# Side-chain preferences of a minibinder against a peptidase C39 domain

The target was a peptidase C39 domain-containing protein, possibly represented here by a single domain.

Target sequence: MRRIVHQTQPTPLSCIATCLAMLVGRKAHFVDAEFTQDYGQQKVDVPMALAPFNIMCKPQLAAGVHQLATGSLYLATVPSLMSAGLFHQIIIDTRSGKVEVFDPGQGVSKTTQYYVPPESPTLNPDSQFYDRLAFPLRTWILDYELVILDDAD

Starting minibinder, 87 residues: SEEEEDLLEYKKVFGPQDFNTNLSVEELKERIESAKRKKKELIKKYKKRKKPTKLAKAYYIVRLIMYDDSIEFFEGLLEEQKEKEAQ

Backbone model:
């Protein structure tokens, strides 16, 4: 099972490219340079960008508050915590049996909030891991379920 | 088709992640009122749909929650900022 290593988006608008970079194990600034302009011009979409890396994208249009399948890897659209009424992109990973969240906004600035699982100790003021920037994930649109092919090695 | 029109209507717009949190009480009030107004407009537009598609319903529910989340967040910041400015 390929582990996701968190990366911080290199520009304020590179959340999608950074999610792709985390999925394919490449540096976010390279993927952003290769992907973001073409994506905005509708020359590439997420399935096209991930296919060369043997990652199959199964379209999902599920909206949910609390119901994620265990054993799955998702690319999800969530509310932007920093720009009301606009969207943000994250990775939701339930392959371990627990909900893990990889938010490319984490680390953008000293004031940028980011999503964590609702049970994360970063939400607990009494925890040594408490972070006032952490915000509990409670809603999403699941854009794709992601299936990593040929990862047996 | 009706689904293609819904996809265009509900096109996702992604926002910048370098928000400035040094907002004044008045600026925070403006952000809250903007979010409330956008939520009202969303509800009004959706109620005009006679038979919404599955996609339209899903986006509507998520967007309602998104506006509620934004309002809750900014209301928390507003109360904190009111306390600072009262000193």
């Amino acid at each position: 099972m390929r582990r996701i290593v968190h990366q911080t988006q290199p520009t304020p608008l590179s959340c999608i490219a950074t999610c792709l970079a985390m999925l394919v194990g490449r540096k976010a600034h390279f993927v952003d340079a290769e992907f973001t302009q073409d994506y905005g011009q509708q020359k590439v979409d997420v399935p096209m960008a991930l296919a060369p890396f043997n990652i199959m994208c199964k379209p999902q249009l599920a909206a949910g508050v609390h119901q994620l399948a265990t054993g799955s890897l998702y690319l999800a659209t969530v509310p932007s915590l920093m720009s009301a009424g606009l969207f943000h992109q994250i990775i939701i990973d339930t392959r371990s049996g627990k909900v893990e969240v990889f938010d490319p906004g984490q680390g953008v600035s000293k004031t940028t909030q980011y999503y964590v699982p609702p049970e994360s100790p970063t939400l607990n003021p009494d925890s040594q891991f408490y972070d006032r920037l952490a915000f509990p994930l409670r809603t999403w649109i699941l854009d794709y379920e992601l299936v990593i092919l040929d990862d047996a090695d | 088709s009706e689904e293609e029109e819904d996809l265009l209507e509900y096109k996702k717009v992604f926002g910048p992640q370098d928000f400035n949190t040094n907002l004044s009480v008045e600026e925070l009030k403006e952000r809250i009122e903007s979010a409330k107004r956008k939520k009202k407009e969303l509800i009004k537009k959706y109620k005009k749909r006679k038979k919404p598609t599955k996609l339209a319903k899903a986006y509507y529910i998520v967007r309602l929650i998104m506006y509620d989340d934004s309002i809750e967040f900014f209301e928390g910041l507003l109360e904190e900022q009111k306390e600072k400015e009262a000193q």

The site centred on the target's strand residues Thr77, Pro79, Phe87 and Ile141, bordered by loops carrying Pro12, Met82, Thr111 and Arg138. The binder's first helix ended beside target Phe87, the following loop ran past target Pro12 and Thr111, and helix 3 lay across the strands.

All structures and binding effects were predicted from modelled interfaces, and none was measured. Each variant carried one or two swaps in the binder and was compared with its parent, the best design so far, called the reference.

(1) Seemingly, the Tyr59 to Ile variant had about the same predicted affinity as the reference. In helix 3, tyrosine had rested against target Ile141, whereas isoleucine only grazed Ile141 and Phe87. The ring appeared dispensable, although new hydrogen bonds from binder Tyr10 may have compensated. The starting design remained the reference.

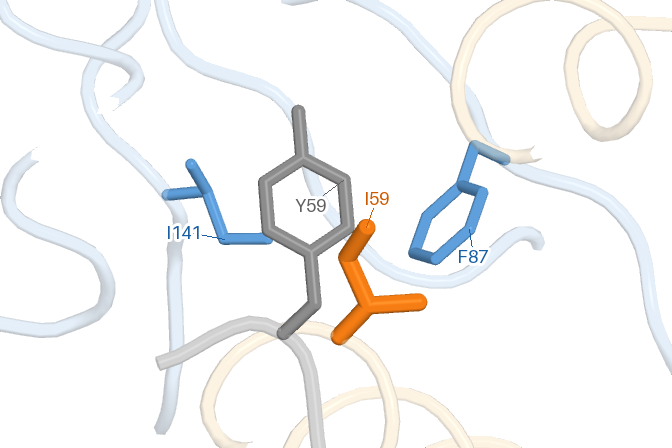
Tyr59 to Ile, with the old side chain gray, the new one orange, and target Phe87 and Ile141 blue. Only one of the repeated predictions is pictured each time, with dashes for its possible hydrogen bonds; the text goes by what most predictions agree on, which may be fewer bonds.

(2) Our calculations indicated that Val13 to Leu with Gln17 to Ile was roughly neutral toward complex formation. At the end of helix 1, position 13 exchanged its packing on target Leu86 for Phe87. In the loop, isoleucine kept the backbone hydrogen bond to target Pro12 but lost glutamine's bonds to Ser80 and Thr112. Opposing effects may have cancelled, and the pair was not adopted.

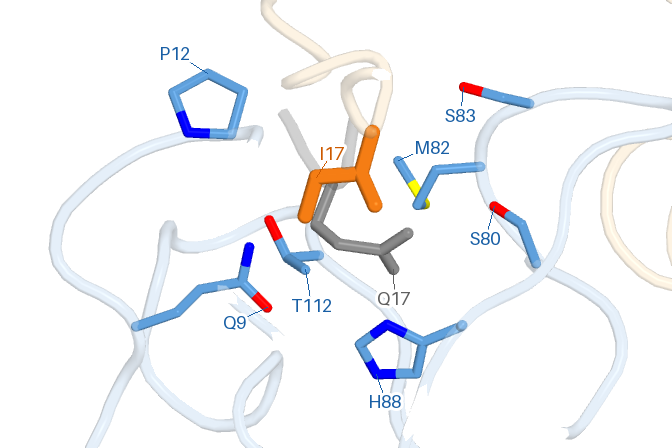
Gln17 to Ile among target residues including Pro12, Ser80, His88 and Thr112.

(3) After Val62 to Ala and Met66 to Asn, the modelled interface was plausibly as stable as before. Both smaller helix 3 residues still reached the target, alanine at Ile141 and asparagine at Pro79 and Phe87, though contact with Val78 disappeared. Bulk seemed unnecessary here, but neither swap was kept.

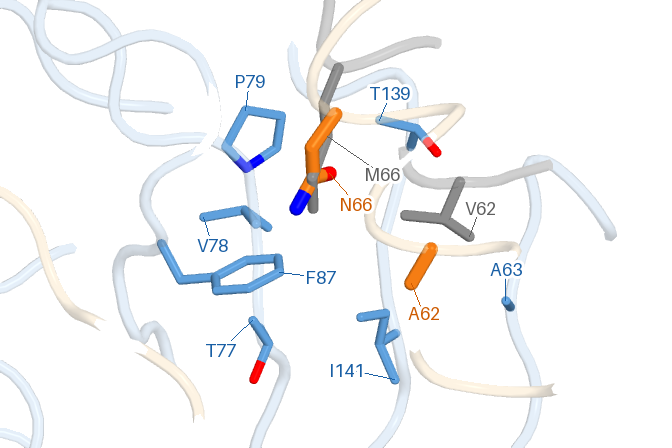
Val62 to Ala and Met66 to Asn opposite target Val78, Pro79, Phe87 and Ile141.

(4) Asp18 to Lys gave a worse predicted binder and was discarded. The loop aspartate had lain against target Pro12. The swap reversed its charge and lengthened the side chain, but the variant could not be placed reliably, so contacts offered no explanation.

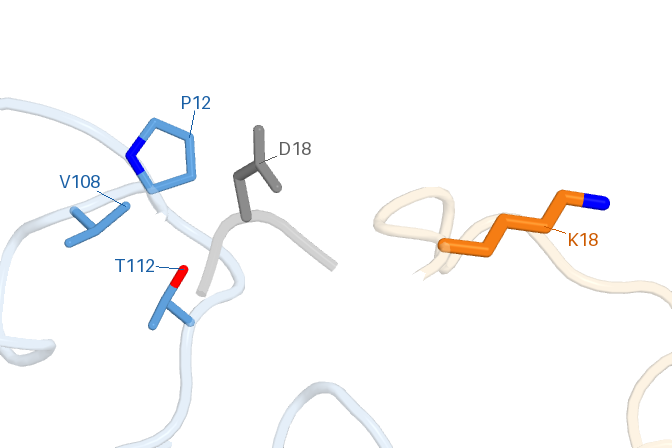
Asp18 to Lys, with the variant laid onto the reference pose near target Pro12, Val108 and Thr112.

(5) The Gly15 to Ile variant seemingly matched the reference in computed affinity and was not retained. Glycine's backbone hydrogen bond to target Phe87 gave way to a glancing contact with Leu86. The binder shifted, and new contacts, including a bond from its Ser70 to the backbone of target Gly85, perhaps offset the loss.

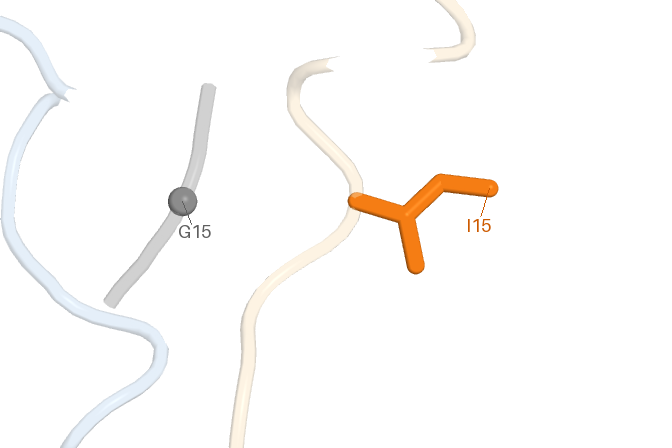
Gly15 to Ile, with the old binder laid onto the new pose.

(6) Our calculations indicated that Met66 to Gly strongly favored complex formation. Methionine had packed against target Val78, Pro79 and Phe87, while glycine scarcely reached Pro79. However, binder Tyr67 now met target Ala84, and binder Ser70 hydrogen-bonded to the target backbone at Ser80 and Leu81. Removing the side chain probably let helix 3 settle closer, outweighing glycine's usual cost to helix stability. This variant became the reference.

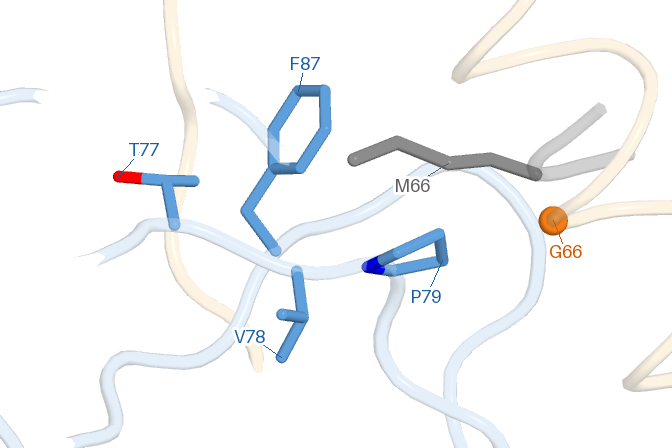
Met66 to Gly facing target Thr77, Val78, Pro79 and Phe87.

(7) After Val62 to Asn, the modelled interface was plausibly less stable. Asparagine preserved valine's contacts with target Pro79 and Ile141 and added a hydrogen bond to Thr139, but salt bridges to target Arg132 and Arg138 disappeared elsewhere. The new bond may not have repaid the cost of stripping water from an amide in nonpolar surroundings. Valine stayed.

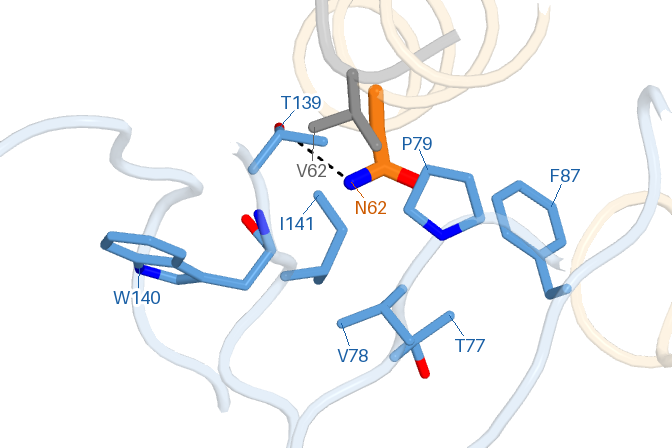
Val62 to Asn beside target Pro79, Thr139 and Ile141.

(8) Gly76 to Met yielded a better predicted binder and was carried forward. Glycine had made no lasting target contact, and methionine merely brushed Arg132. Farther away, binder Gln17 and Phe19 gained packing against target Pro12 and Thr112, respectively. With so little direct contact, methionine may have helped mainly by steadying helix 3.

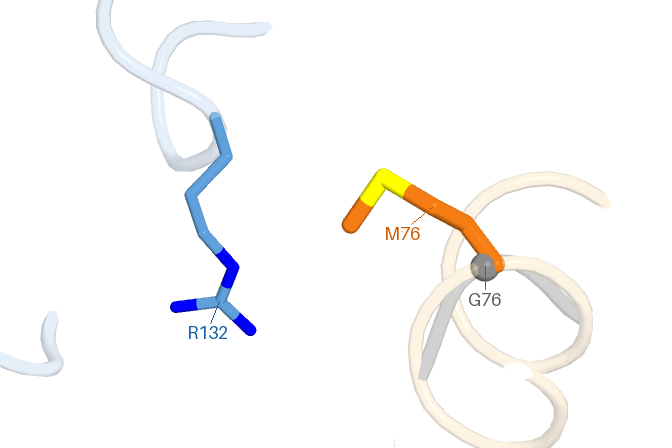
Gly76 to Met near target Arg132.

(9) Seemingly, the Val62 to Trp variant had far lower predicted affinity than the reference, and it was dropped. Beyond valine's partners, the indole touched target Thr77, Val78, Phe87, Thr139 and Trp140, while binder Arg63 lost contact with target Phe87. The extra contacts probably reflected crowding beneath the helix.

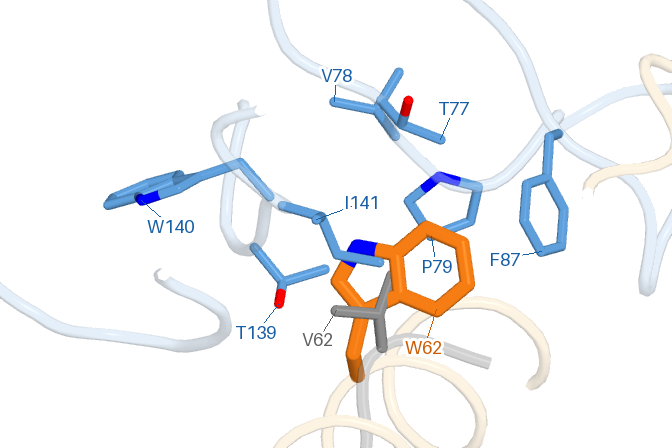
Val62 to Trp amid target Thr77, Pro79, Phe87, Trp140 and Ile141.

(10) Our calculations indicated that Val62 to Met strongly disfavored complex formation. Methionine likewise spread beyond target Pro79 and Ile141, reaching Val78, Phe87, Thr139 and Trp140. Even a flexible hydrophobic chain appeared too large, consistent with the earlier tolerance of alanine in a paired swap. Valine was again retained.

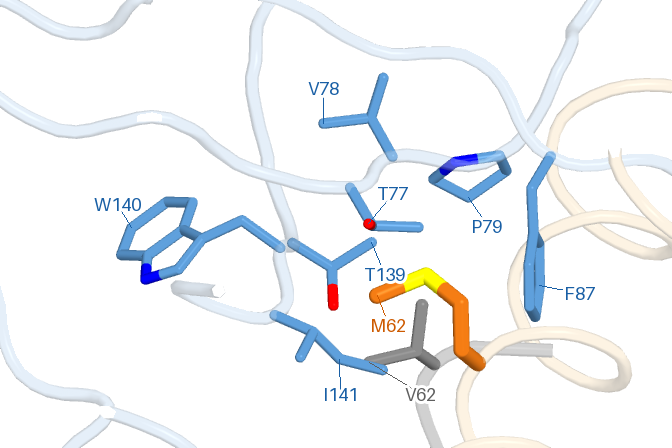
Val62 to Met against target Val78, Pro79, Phe87 and Ile141.

(11) With Lys11 swapped to Trp, the computed interface was plausibly less stable, so lysine remained. This helix 1 position traded a marginal contact with target Tyr39 for an equally faint one with Gln42. The large ring apparently found little to bury against, while binder Gln17, Phe19 and Phe73 each lost some packing.

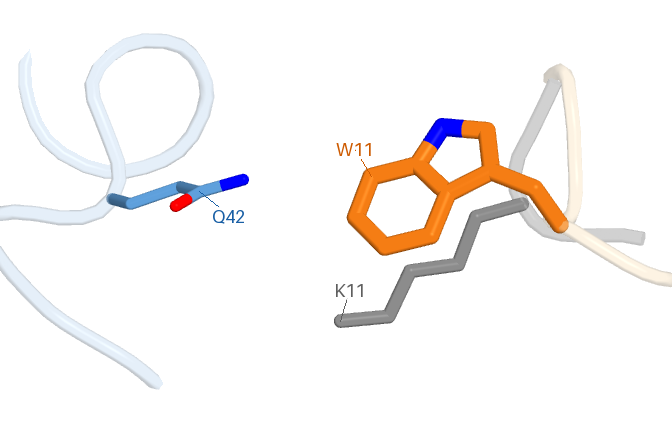
Lys11 to Trp near target Gln42, with the old binder laid onto the new pose.

(12) Leu8 to Phe with Leu77 to Ala made a worse predicted binder, and neither swap was kept. Leu8 in helix 1 had skimmed target Gln42, and Leu77 in helix 3 had skimmed target Met82 and Arg132. Neither replacement held a persistent contact, and binder Phe14 separated from target Thr77. Either swap could have been responsible.

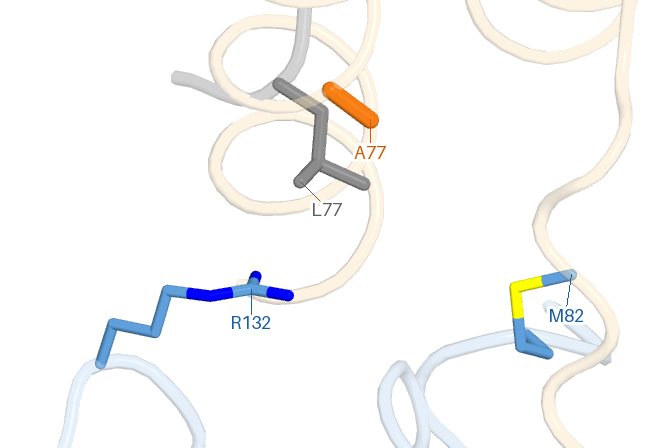
Leu77 to Ala beside target Met82 and Arg132.

(13) The variant combining Val13 to Leu and Lys54 to Arg seemingly had higher predicted affinity, and it became the reference. Leucine reproduced valine's packing against target Leu86 and Phe87 and its backbone bond to Phe87. In helix 3, arginine lost lysine's faint contact with target Leu61. The contacts did not explain the gain, and neither swap could be credited alone.

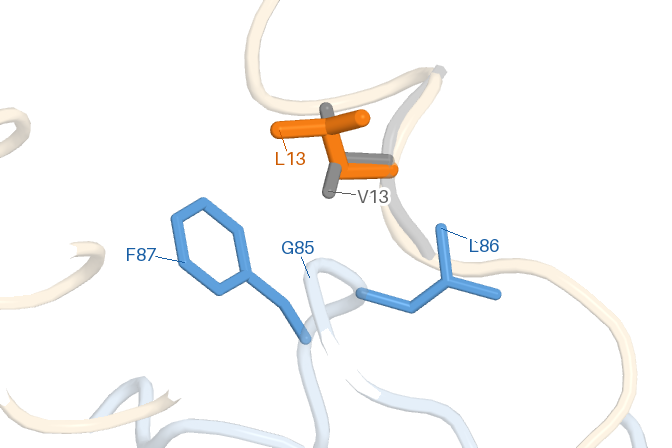
Val13 to Leu alongside target Gly85, Leu86 and Phe87.

(14) Our calculations indicated that Phe14 to His was essentially neutral toward complex formation. This loop residue still packed against target Ile16, Thr77, Phe87 and Gln89, losing His88 but gaining a hydrogen bond to Thr77. A smaller, more polar ring apparently served about as well, and phenylalanine was left in place.

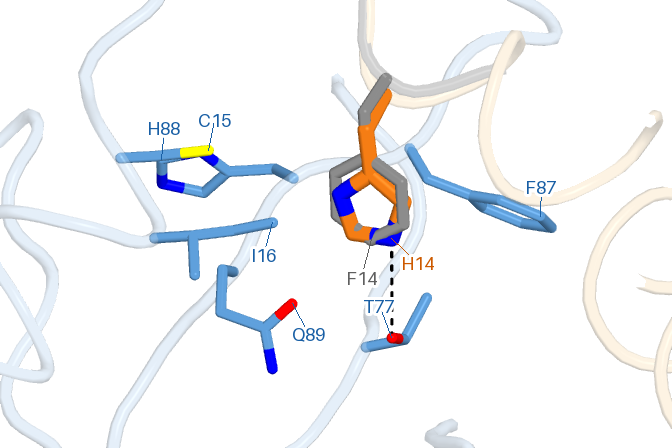
Phe14 to His surrounded by target Ile16, Thr77, Phe87, His88 and Gln89.

(15) After Leu13 to Phe and Ala35 to Leu, the modelled interface was plausibly far less stable. Position 13 kept its target partners, and position 35 in helix 2 still only grazed target Ala84. Elsewhere, binder Thr21 and Arg31 lost hydrogen bonds to the target backbone. Added bulk at either position may have disturbed the fit, and both swaps were rejected.

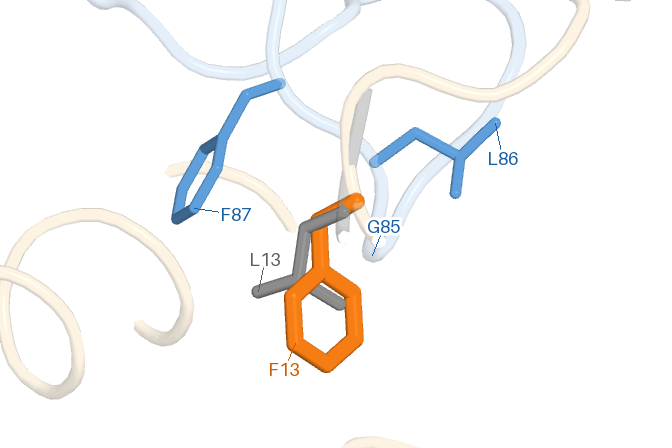
Leu13 to Phe next to target Gly85, Leu86 and Phe87.

(16) Gly15 to Phe produced a far worse predicted binder and was set aside. Glycine had lightly touched the target's Pro12 and Leu13, whereas the ring packed against the target's Leu13 and Tyr39. Accommodating it may have strained the loop, although isoleucine had been tolerated in the starting design with a shift in pose.

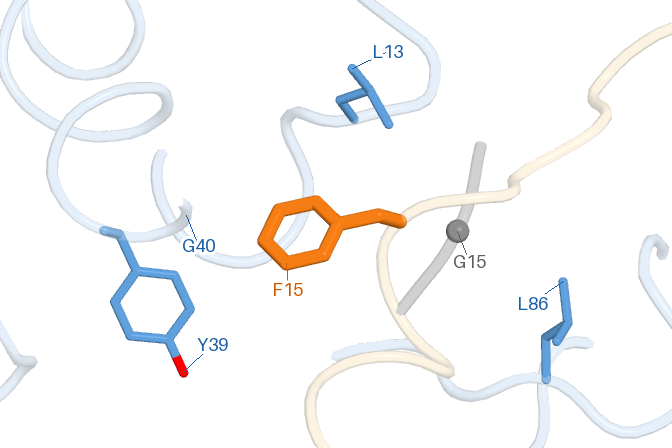
Gly15 to Phe among target Leu13, Tyr39, Gly40 and Leu86.

(17) Seemingly, the Tyr10 to Phe variant's predicted affinity was about that of the reference, which stood. Both rings packed from helix 1 against target Phe87, suggesting that the hydroxyl contributed little in this design.

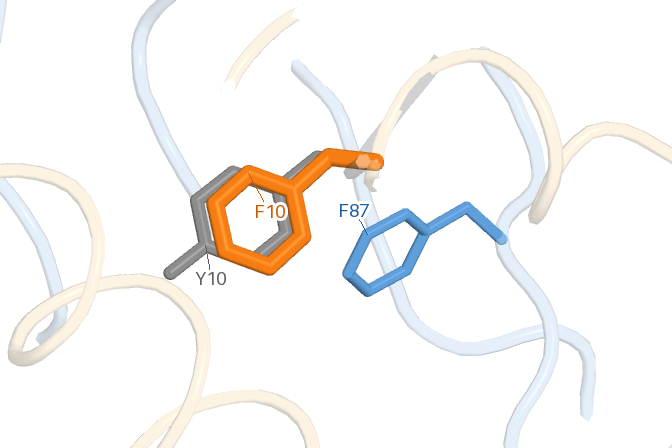
Tyr10 to Phe beside target Phe87.

(18) Our calculations indicated that Leu13 to Val with Tyr67 to Trp strongly disfavored complex formation, and the pair was dropped. Valine kept the backbone bond to target Phe87 but no longer packed against it. In helix 3, tryptophan met target Ala84 and Gly85, as tyrosine had. Lost packing, crowding by the larger ring, or both could have accounted for the decline.

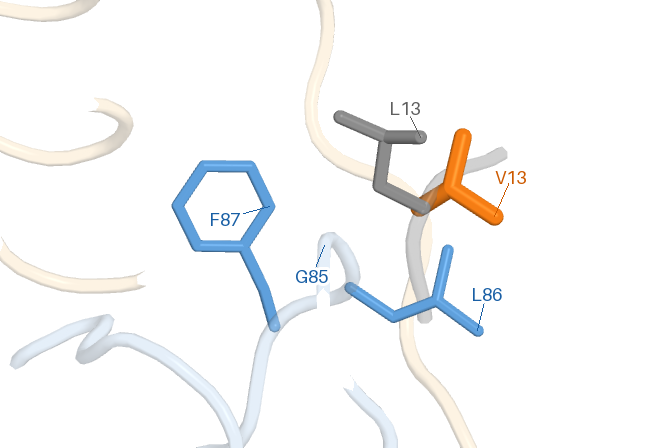
Leu13 to Val opposite target Gly85, Leu86 and Phe87.

The best design overall was variant 13, which carried Val13 to Leu, Lys54 to Arg, Met66 to Gly and Gly76 to Met. Its interface was modelled with confidence, and it was predicted to bind far better than the start.

Final sequence: SEEEEDLLEYKKLFGPQDFNTNLSVEELKERIESAKRKKKELIKKYKKRKKPTRLAKAYYIVRLIGYDDSIEFFEMLLEEQKEKEAQ

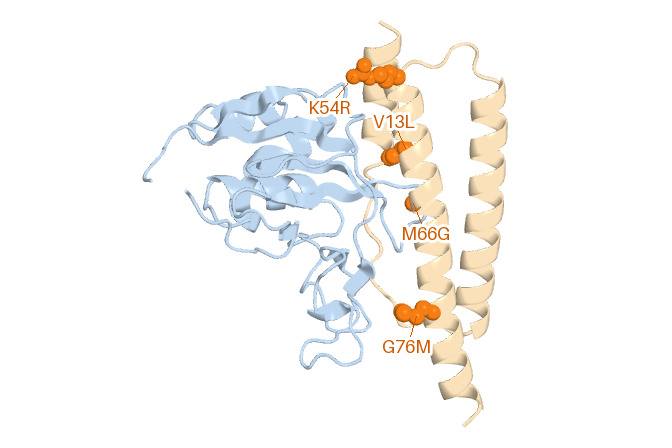
The final complex, with the target pale blue, the binder pale orange, and side chains that differ from the start as orange spheres.

Overall, the predictions favored a binder that surrounded target Phe87 with nonpolar side chains. Suitable residues were tyrosine or phenylalanine at binder position 10, phenylalanine or histidine at 14, and probably leucine at 13, although that position was never varied alone. Binder Gln17, Thr21, Arg31 and Ser70 supplied hydrogen bonds, Phe19 and Phe73 added packing, and Asp69, Glu72 and Glu80 formed salt bridges with target arginines, though most of these positions went untested.

The clearest predicted preference was for small residues where helix 3 crossed target Pro79: glycine at 66 and compact, nonpolar valine at 62. At the edge of the interface, methionine was preferred to glycine at 76. The predictions argued against large side chains or asparagine at 62, phenylalanine at 15, tryptophan at 11 and lysine at 18, and they favored a close fit over bulk that merely added contacts.